Mutating a nanobody against a STAS domain-containing protein

The target is a STAS domain-containing protein from Hyphomicrobiales.

Target sequence, possibly one domain of the protein: MAKVVLIGEDMDAAAMARLKPLFEELAAGTDDVTLDLTGVDFVDSSGIGGLVFLYKRLRLGSRKLRLRGARGQPLQLIAHLRLSDLIEGGKA

Starting nanobody, numbered sequentially along the chain: QLQLVESGGGLVQAGGSMRLSCAASRNVVGYNTGWHRQAPGKQRELVAKIYLGDTKYADSVKGRFTISRDNTKNTVYLQMNSLKVEDTAVYYCAAGRRNGAWSYWGQGTQVTVSS

The predicted pose of the binder on its target:
Amino acid sequence: MAKVVLIGEDMDAAAMARLKPLFEELAAGTDDVTLDLTGVDFVDSSGIGGLVFLYKRLRLGSRKLRLRGARGQPLQLIAHLRLSDLIEGGKA
Amino acid sequence: QLQLVESGGGLVQAGGSMRLSCAASRNVVGYNTGWHRQAPGKQRELVAKIYLGDTKYADSVKGRFTISRDNTKNTVYLQMNSLKVEDTAVYYCAAGRRNGAWSYWGQGTQVTVSS
Repeated sequence: MAKVVLIGEDMDAAAMARLKPLFEELAAGTDDVTLDLTGVDFVDSSGIGGLVFLYKRLRLGSRKLRLRGARGQPLQLIAHLRLSDLIEGGKA
Repeated sequence: QLQLVESGGGLVQAGGSMRLSCAASRNVVGYNTGWHRQAPGKQRELVAKIYLGDTKYADSVKGRFTISRDNTKNTVYLQMNSLKVEDTAVYYCAAGRRNGAWSYWGQGTQVTVSS
């Protein structure tokens, strides 16, 4: 089972500094990770960097990263950067 | 889709202690979570909140109440010490975006402090 974590702020540089310990803890864990982005309205390059960091760290341990609930600007940016494979396609 | 359920309320004597629990259906470390209360005839007020590890308290409860979180149990706690009759209220657990509206609420648990 994947560990599902809610993200409740936009993912800009300041937010990623606050979230760094959480992302490091998730990377150090053992489960697959799903980030629920329902509470995220904006992602910039710092936010993408955090997602890529987590993806790469999980991949080293053969763990999966999935993104749930992205919409609007975050979804468009993820698609533009060709990261749509991370998007969880399921419905609740 | 986040569900919050409070427990631990009841009757307690002034000067006593009580701990409230808020069970969340998902991990809430990345959401602002907190406790609000509403006494009869009063507006609902924030009591304490926690986000990522930072806490904030209403002045009326500082030094007496402590908010904490157990991420392995998806549970947020409010430890209430040195209770006063003025603390009598329905206590609600809430969660939402950092610096945003409180989007998710529990149904509340009654705390009654008797003199």

Every structure and outcome here is a computed prediction, and none comes from a binding measurement.

The first candidate carries Tyr31Gly, Tyr51Arg and Arg98Tyr. In the starting binder, Tyr31 of CDR1 lies against target Leu6, Ile7 and Gly8, and Tyr51 of CDR2 hydrogen-bonds to target Glu9. Arg98 of CDR3 pairs its backbone with target Gly8 and touches Glu9 and Arg18. The result is a large predicted loss, with no reliable binding pose. Stripping away the ring at position 31 may contribute, but all three loops change at once.

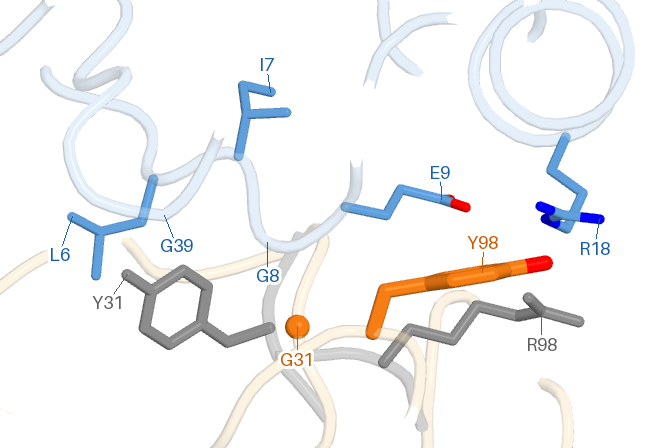
Arg98Tyr and Tyr31Gly are laid onto the earlier pose near target Leu6, Gly8, Glu9 and Arg18, with old side chains gray, new ones orange and target residues blue. Throughout, dashed lines are the polar contacts of just the one model drawn; the description keeps to bonds found in a majority of the models.

The next candidate combines Gly30Leu and Leu52Trp. Binder Gly30 makes a backbone hydrogen bond with target Gly8, while Leu52 in CDR2 rests on the target helix at Arg18 and Leu19. A large predicted loss follows, and the binder cannot be placed with confidence. Both mutations add considerable bulk, so crowding is a plausible cause.

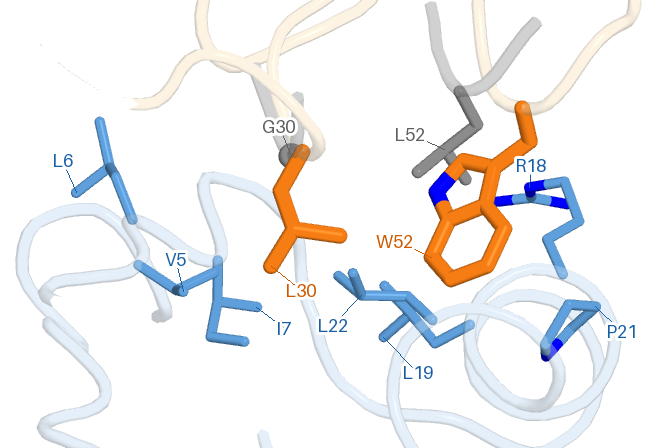
Leu52Trp and Gly30Leu are shown with target Ile7, Arg18, Leu19 and Leu22.

Tyr31Phe is then paired with Arg97Tyr. Binder Tyr31 covers target residues 6 to 8. Arg97 in CDR3 forms salt bridges with target Asp10 and Asp41, touches Gly8 and hydrogen-bonds to the Gly39 backbone. The predicted loss is large, and no dependable pose emerges. Phenylalanine gives up only a hydroxyl, whereas tyrosine at 97 removes the charge facing two acidic loops, making it the likelier culprit.

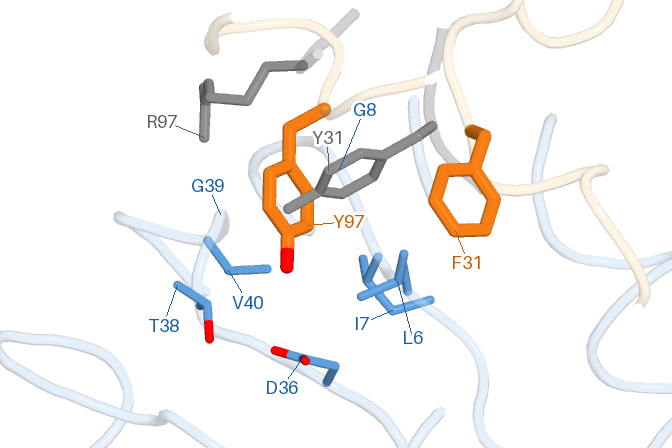
Arg97Tyr and Tyr31Phe are shown with target Leu6, Gly8 and Gly39.

Another candidate brings together Val28Tyr, Tyr51Asn and Arg97Tyr. Val28 in the binder's CDR1 only grazes target Leu6, while Tyr51 and Arg97 engage the target's acidic Glu9, Asp10 and Asp41. This gives a large predicted loss and leaves the pose uncertain. A short asparagine may fail to reach target Glu9, and the charge at 97 is again missing.

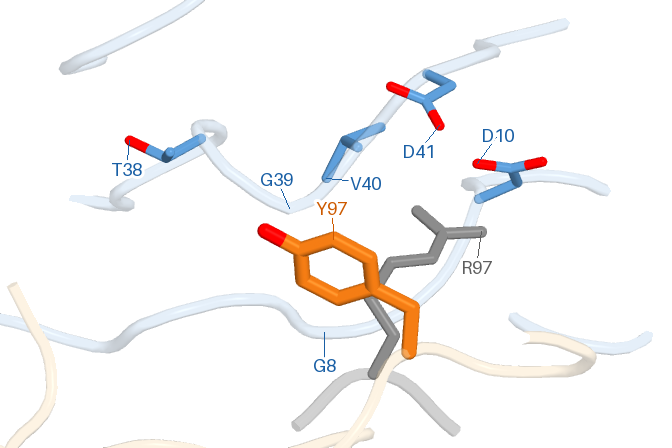
Arg97Tyr is shown with target Asp10, Gly39 and Asp41.

Val28Phe, Gly30Phe and Arg98Lys come next. Binder Val28 brushes target Leu6, and both Gly30 and Arg98 bond through their backbones to target Gly8. The candidate suffers a large predicted loss, with no credible complex to inspect. Lysine preserves the charge at 98, so suspicion falls more on the new rings, especially the one replacing a glycine held close to the target backbone.

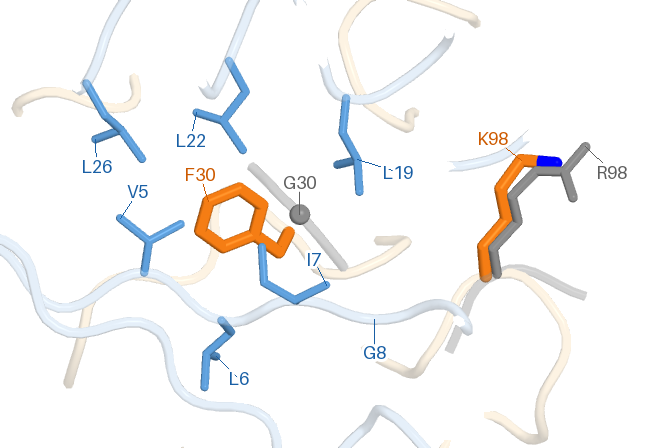
Gly30Phe and Arg98Lys are laid onto the earlier pose near target Ile7, Gly8, Leu19 and Leu22.

The following candidate has Gly30Trp, Tyr31Leu and Arg97Ser. All three original binder residues contact target Gly8, and Arg97 also pairs with target Asp10 and Asp41. Against the starting design, the outcome is a large predicted loss. The pose is unresolved, but tryptophan may be too big for its site, and serine cannot form salt bridges.

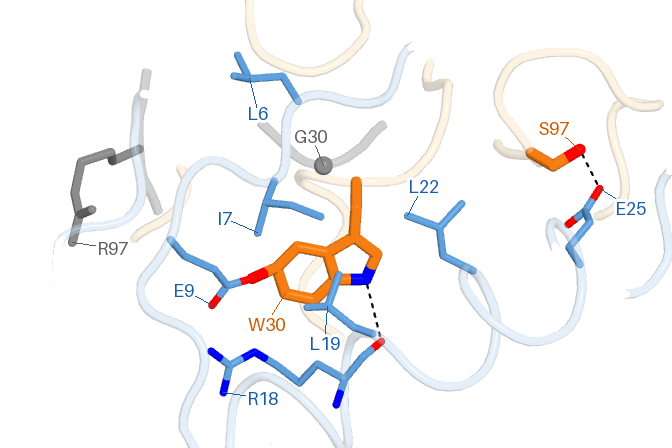
Gly30Trp and Arg97Ser are shown with target Ile7, Glu9, Leu19 and Leu22.

Asn27Phe and Tyr31Leu both alter CDR1. Binder Asn27 skims the target strand from Lys3 to Leu6, and Tyr31 lies over target Leu6, Ile7 and Gly8. The pair yields a predicted gain and is carried forward. Phe27 now presses against target Lys3, Val5 and Leu22, while Leu31 keeps only Leu6. Elsewhere, binder Arg26 picks up target Val4, and framework Leu2 leaves target Leu6. Covering the nonpolar surface between strand and helix with a ring probably helps, although the mutations are not tested separately.

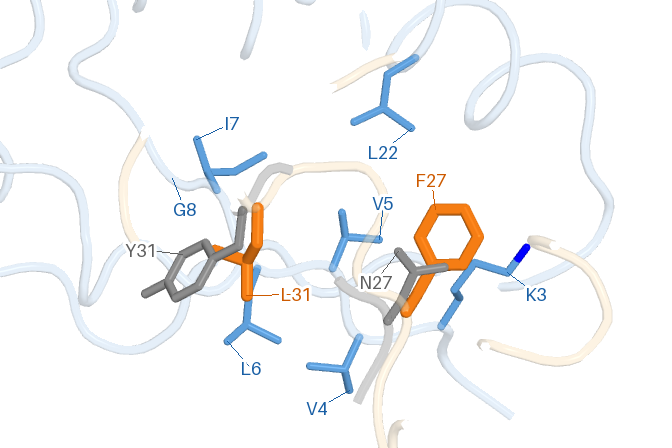
Asn27Phe and Tyr31Leu are shown with target Lys3, Val5, Leu6 and Leu22.

On this new background, a candidate adds Leu31Met and Arg98Tyr. Binder Leu31 touches target Leu6, and Arg98 sits against target Glu9 and the similarly charged Arg18. There is a predicted loss. Both replacements retain the old contacts, including the backbone bond from 98 to target Gly8. Binder Leu2 regains target Leu6, but Phe27 loses target Leu22. Removing a positive charge may relieve repulsion from Arg18 while sacrificing attraction to Glu9, though the contacts offer no clear explanation.

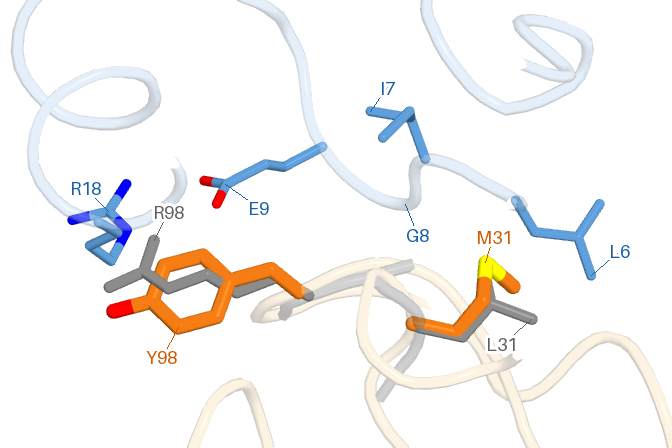
Arg98Tyr and Leu31Met are shown with target Leu6, Glu9 and Arg18.

Tyr51Phe and Arg97Lys are tried together. In the best design so far, Tyr51 hydrogen-bonds to target Glu9, and Arg97 engages target Asp10 and the Gly39 backbone. Conservative as they look, the mutations cause a large predicted loss, and no trustworthy pose remains. Phenylalanine lacks the donating hydroxyl and lysine lacks arginine's flat, multi-donor guanidinium group, so exact hydrogen bonding may matter at either site or both.

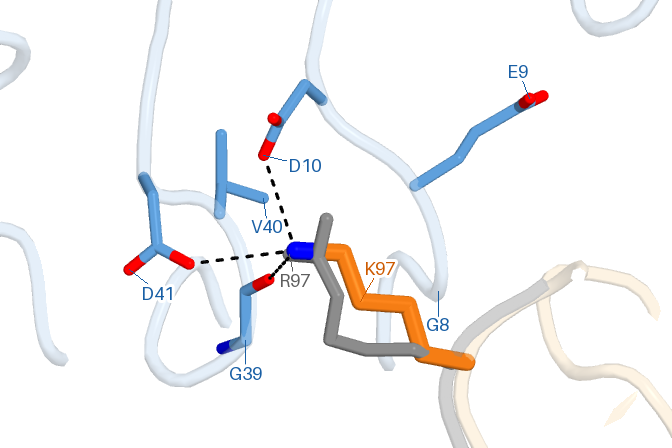
Arg97Lys is shown with target Asp10, Gly39 and Asp41.

The next pair is Gly30Leu and Leu52Asn. Binder Gly30 bonds to the backbone of target Gly8, and Leu52 leans on target Arg18, Leu19 and Leu22. A large predicted loss results, without a well-defined complex. Leucine at 30 may again be too bulky, and a polar asparagine seems a poor partner for the helix's leucines.

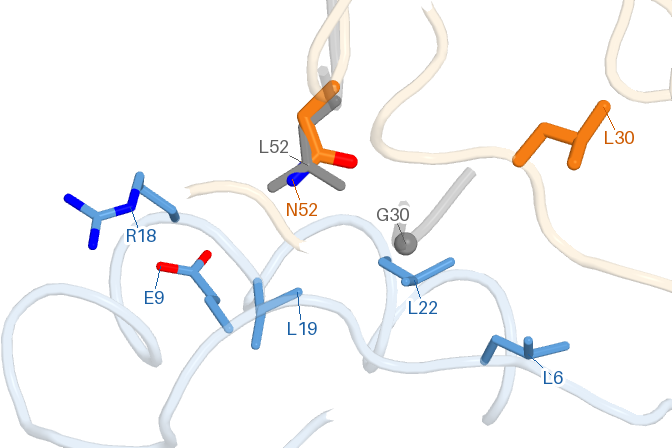
Leu52Asn and Gly30Leu are laid onto the earlier pose near target Arg18, Leu19 and Leu22.

Gly30Ala is then combined with Leu31Tyr, changing the binder residues that meet the target's Gly8 backbone and Leu6 side chain. The prediction is essentially unchanged, and the candidate is set aside. Ala30 keeps the backbone bond and reaches target Ile7, while Tyr31 recovers its original contacts. Binder Phe27 gains a backbone bond with target Leu6, Leu2 touches that same residue, and Arg97 settles against target Gly39. A methyl group evidently fits at 30, but extra contacts do not guarantee a gain.

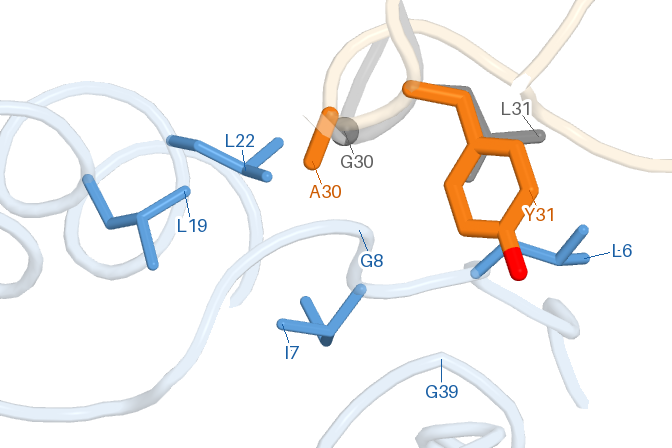
Gly30Ala and Leu31Tyr are shown with target Leu6, Ile7 and Gly8.

A further candidate carries Leu31Ile, Leu52Ile and Arg97Tyr. The binder's Leu31 meets target Leu6, its Leu52 meets the target helix, and its Arg97 holds target Asp10 and Gly39. The predicted loss is large, and the binder's placement is unreliable. Every candidate with Tyr97 has fared this way, although isoleucine's branching near the backbone could also disturb the fit.

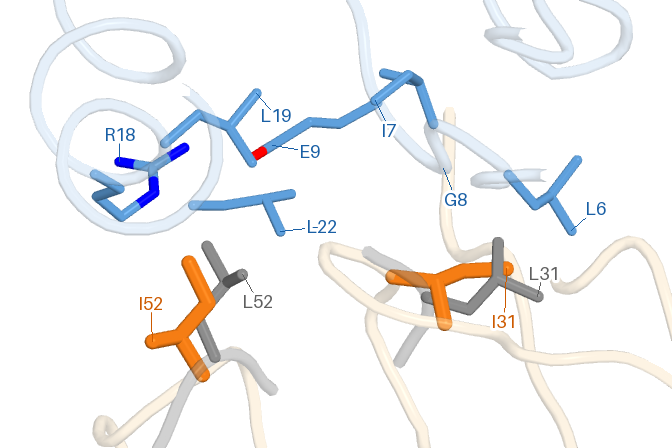
Leu52Ile and Leu31Ile are shown with target Leu6, Arg18, Leu19 and Leu22.

Arg26Phe and Gly30Ala follow. Arg26 in the binder's CDR1 lies on target Val4 and Leu6, near the positive charge of target Arg68, and Gly30 bonds to target Gly8. This candidate delivers a predicted gain and becomes the best design so far. Phe26 covers the same nonpolar residues without the like charge, and Ala30 adds contact with target Ile7. Binder Leu2 and the Phe27 backbone engage target Leu6, though Phe27 leaves target Leu22. Since Ala30 brought no net gain alongside Tyr31, relief of repulsion at 26 is an appealing but unproven explanation.

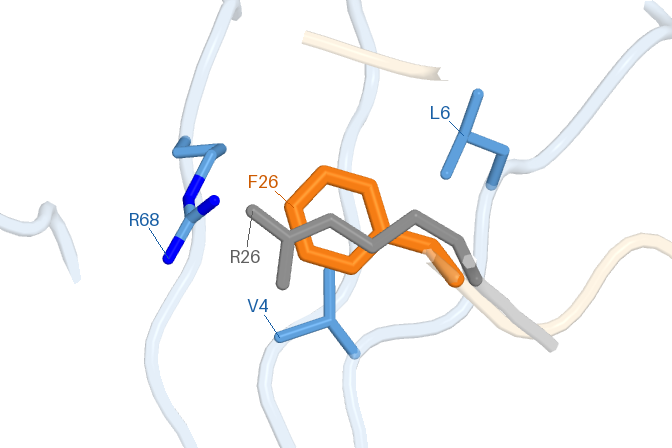
Arg26Phe is shown with target Val4, Leu6 and Arg68.

The next candidate introduces Val29Thr, Leu31Ile and Arg97Lys. Binder Val29 touches target Leu22, Leu31 touches target Leu6, and Arg97 links target Asp10, Asp41 and the Gly39 backbone. The outcome is a large predicted loss. Thr29 makes no lasting contact, and Ile31 meets target Leu6 and Gly8. Lys97 keeps the salt bridges and touches target Glu9 but drops the bond to Gly39. Binder Phe27 also loses its backbone bond to target Leu6, while Ala30 and Arg98 part from target Ile7 and Arg18, respectively. The interface seems to loosen broadly even though the charge at 97 is preserved.

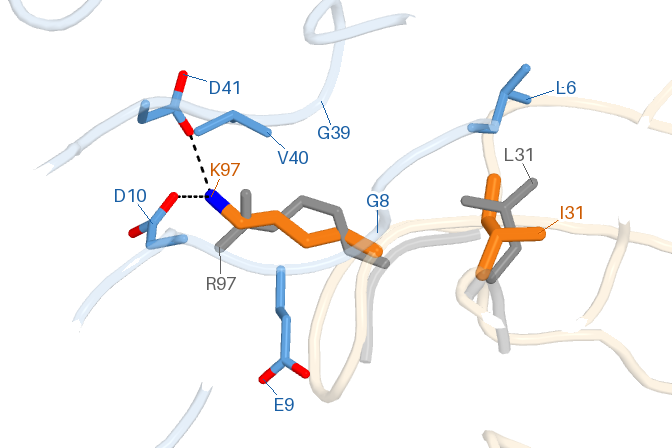
Arg97Lys and Leu31Ile are shown with target Leu6, Glu9, Asp10 and Asp41.

Lys56Ser in CDR2 is joined by Trp102Phe and Tyr104Ala in CDR3. Binder Lys56 and Trp102 have no persistent contact with the target, while Tyr104 touches target Leu6. Together they give a predicted gain, and all three are kept. None of the new residues holds a contact with the target, so the interface does not explain the result. Smaller side chains may let the loops settle differently, but that is conjecture.

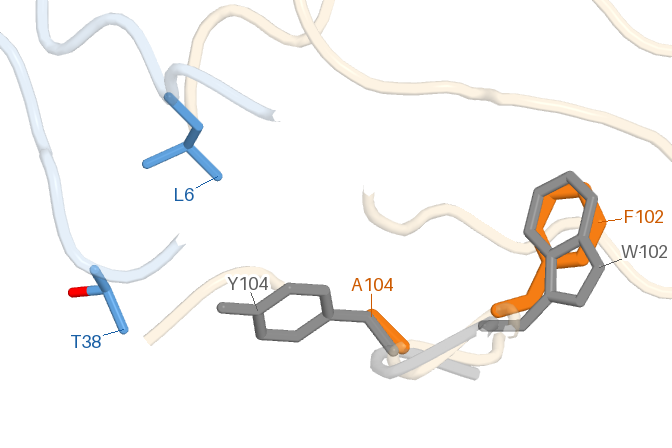
Tyr104Ala and Trp102Phe are shown with target Leu6 and Thr38.

Phe26Arg, Phe27Leu and Arg97Gln make up another candidate. Binder Phe26 covers target Val4 and Leu6. Phe27 lies along target Lys3 to Val5, with backbone bonds to Val4 and Leu6, and Arg97 pairs with target Asp10. A predicted loss ensues. Arg26 returns a positive charge near target Arg68, and Leu27 retains only the Val5 contact and the Val4 bond. Gln97 hydrogen-bonds to the backbones of target Gly8 and Gly39 but has no salt bridge. Each change could bear part of the cost.

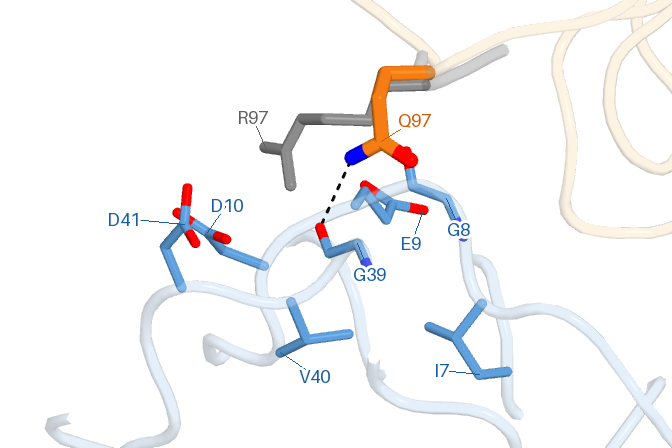
Arg97Gln is shown with target Gly8, Asp10 and Gly39.

Val29Asp and Tyr51Asn replace the binder residues that touch target Leu22 and hydrogen-bond to target Glu9. The candidate shows a large predicted loss and has no convincing pose. A carboxylate beside a leucine is probably costly to bury, and asparagine lacks tyrosine's reach and broad surface.

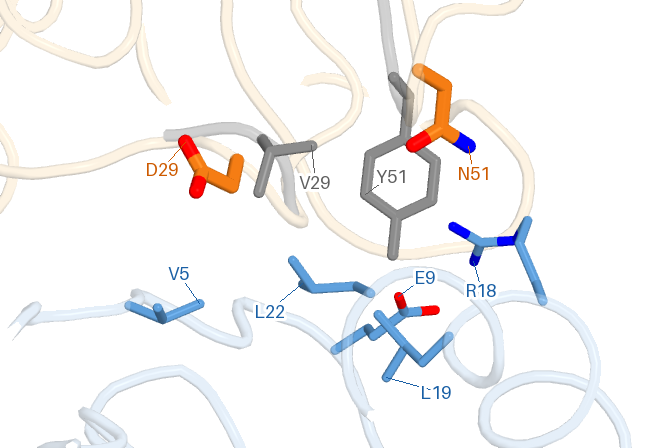
Val29Asp and Tyr51Asn are shown with target Glu9, Leu19 and Leu22.

Phe26Arg is next combined with Leu31Tyr and Asp54Ser. Binder Phe26 rests on target Val4 and Leu6, Leu31 also meets Leu6, and Asp54 in CDR2 has no stable partner on the target. The combination produces a predicted loss. Tyr31 extends to target Ile7 and Gly8, Ser54 stays unengaged, and Arg26 keeps the nonpolar contacts but again approaches target Arg68. Both reversions to Arg26 thus accompany a loss, which supports charge repulsion as a cause without isolating it.

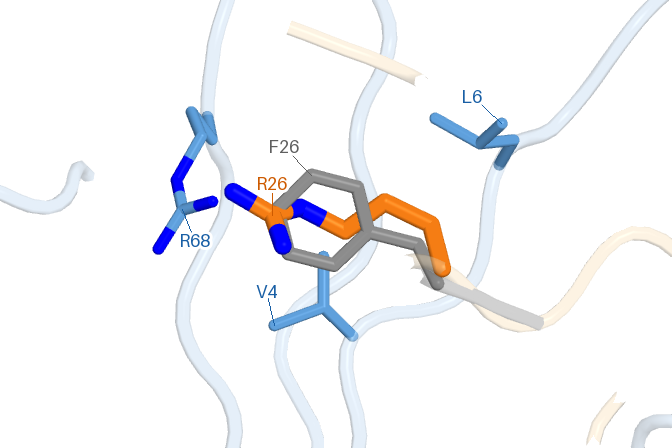
Phe26Arg is shown with target Val4, Leu6 and Arg68.

The best design overall carries Arg26Phe, Asn27Phe, Gly30Ala, Tyr31Leu, Lys56Ser, Trp102Phe and Tyr104Ala. It represents a large predicted gain over the start, and its interface is modelled with confidence.

Final sequence: QLQLVESGGGLVQAGGSMRLSCAASFFVVALNTGWHRQAPGKQRELVAKIYLGDTSYADSVKGRFTISRDNTKNTVYLQMNSLKVEDTAVYYCAAGRRNGAFSAWGQGTQVTVSS

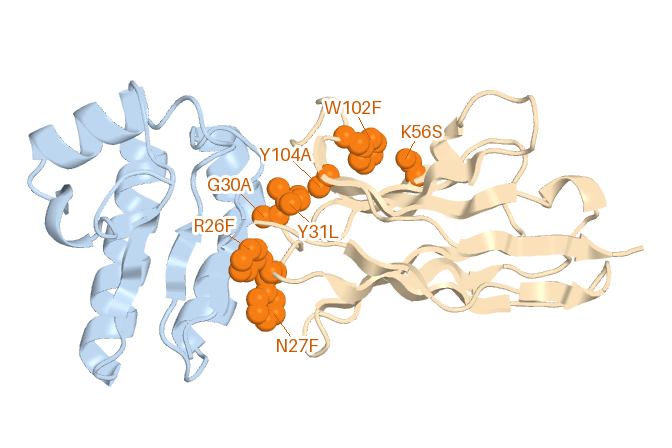
The final complex is shown with the target pale blue, the binder pale orange and the side chains that differ from the start as orange spheres.

The predictions favor a binder whose CDR1 runs along the target's first strand and the loop beyond it, with backbone bonds from binder position 27 to target Val4 and Leu6 and from position 30 to target Gly8. Nonpolar side chains suit this stretch: phenylalanines at 26 and 27 over the strand, valine at 29 against target Leu22, and a small alanine at 30 beside target Ile7. Leucine at 31 covers target Leu6, though tyrosine also fits.

Around this core, the favored design keeps binder Tyr51 for its hydrogen bond to target Glu9 and Leu52 against the target helix. It also keeps Arg97 for target Asp10 and the Gly39 backbone, and Arg98 for the target's Gly8 backbone and a salt bridge with Glu9. Every candidate that replaces one of these four shows a predicted loss, always in company with other mutations. With that caveat, the predictions favor avoiding a positive charge at 26, a polar residue at 29, anything bulky at 30, and substitutes for arginine at 97, even lysine.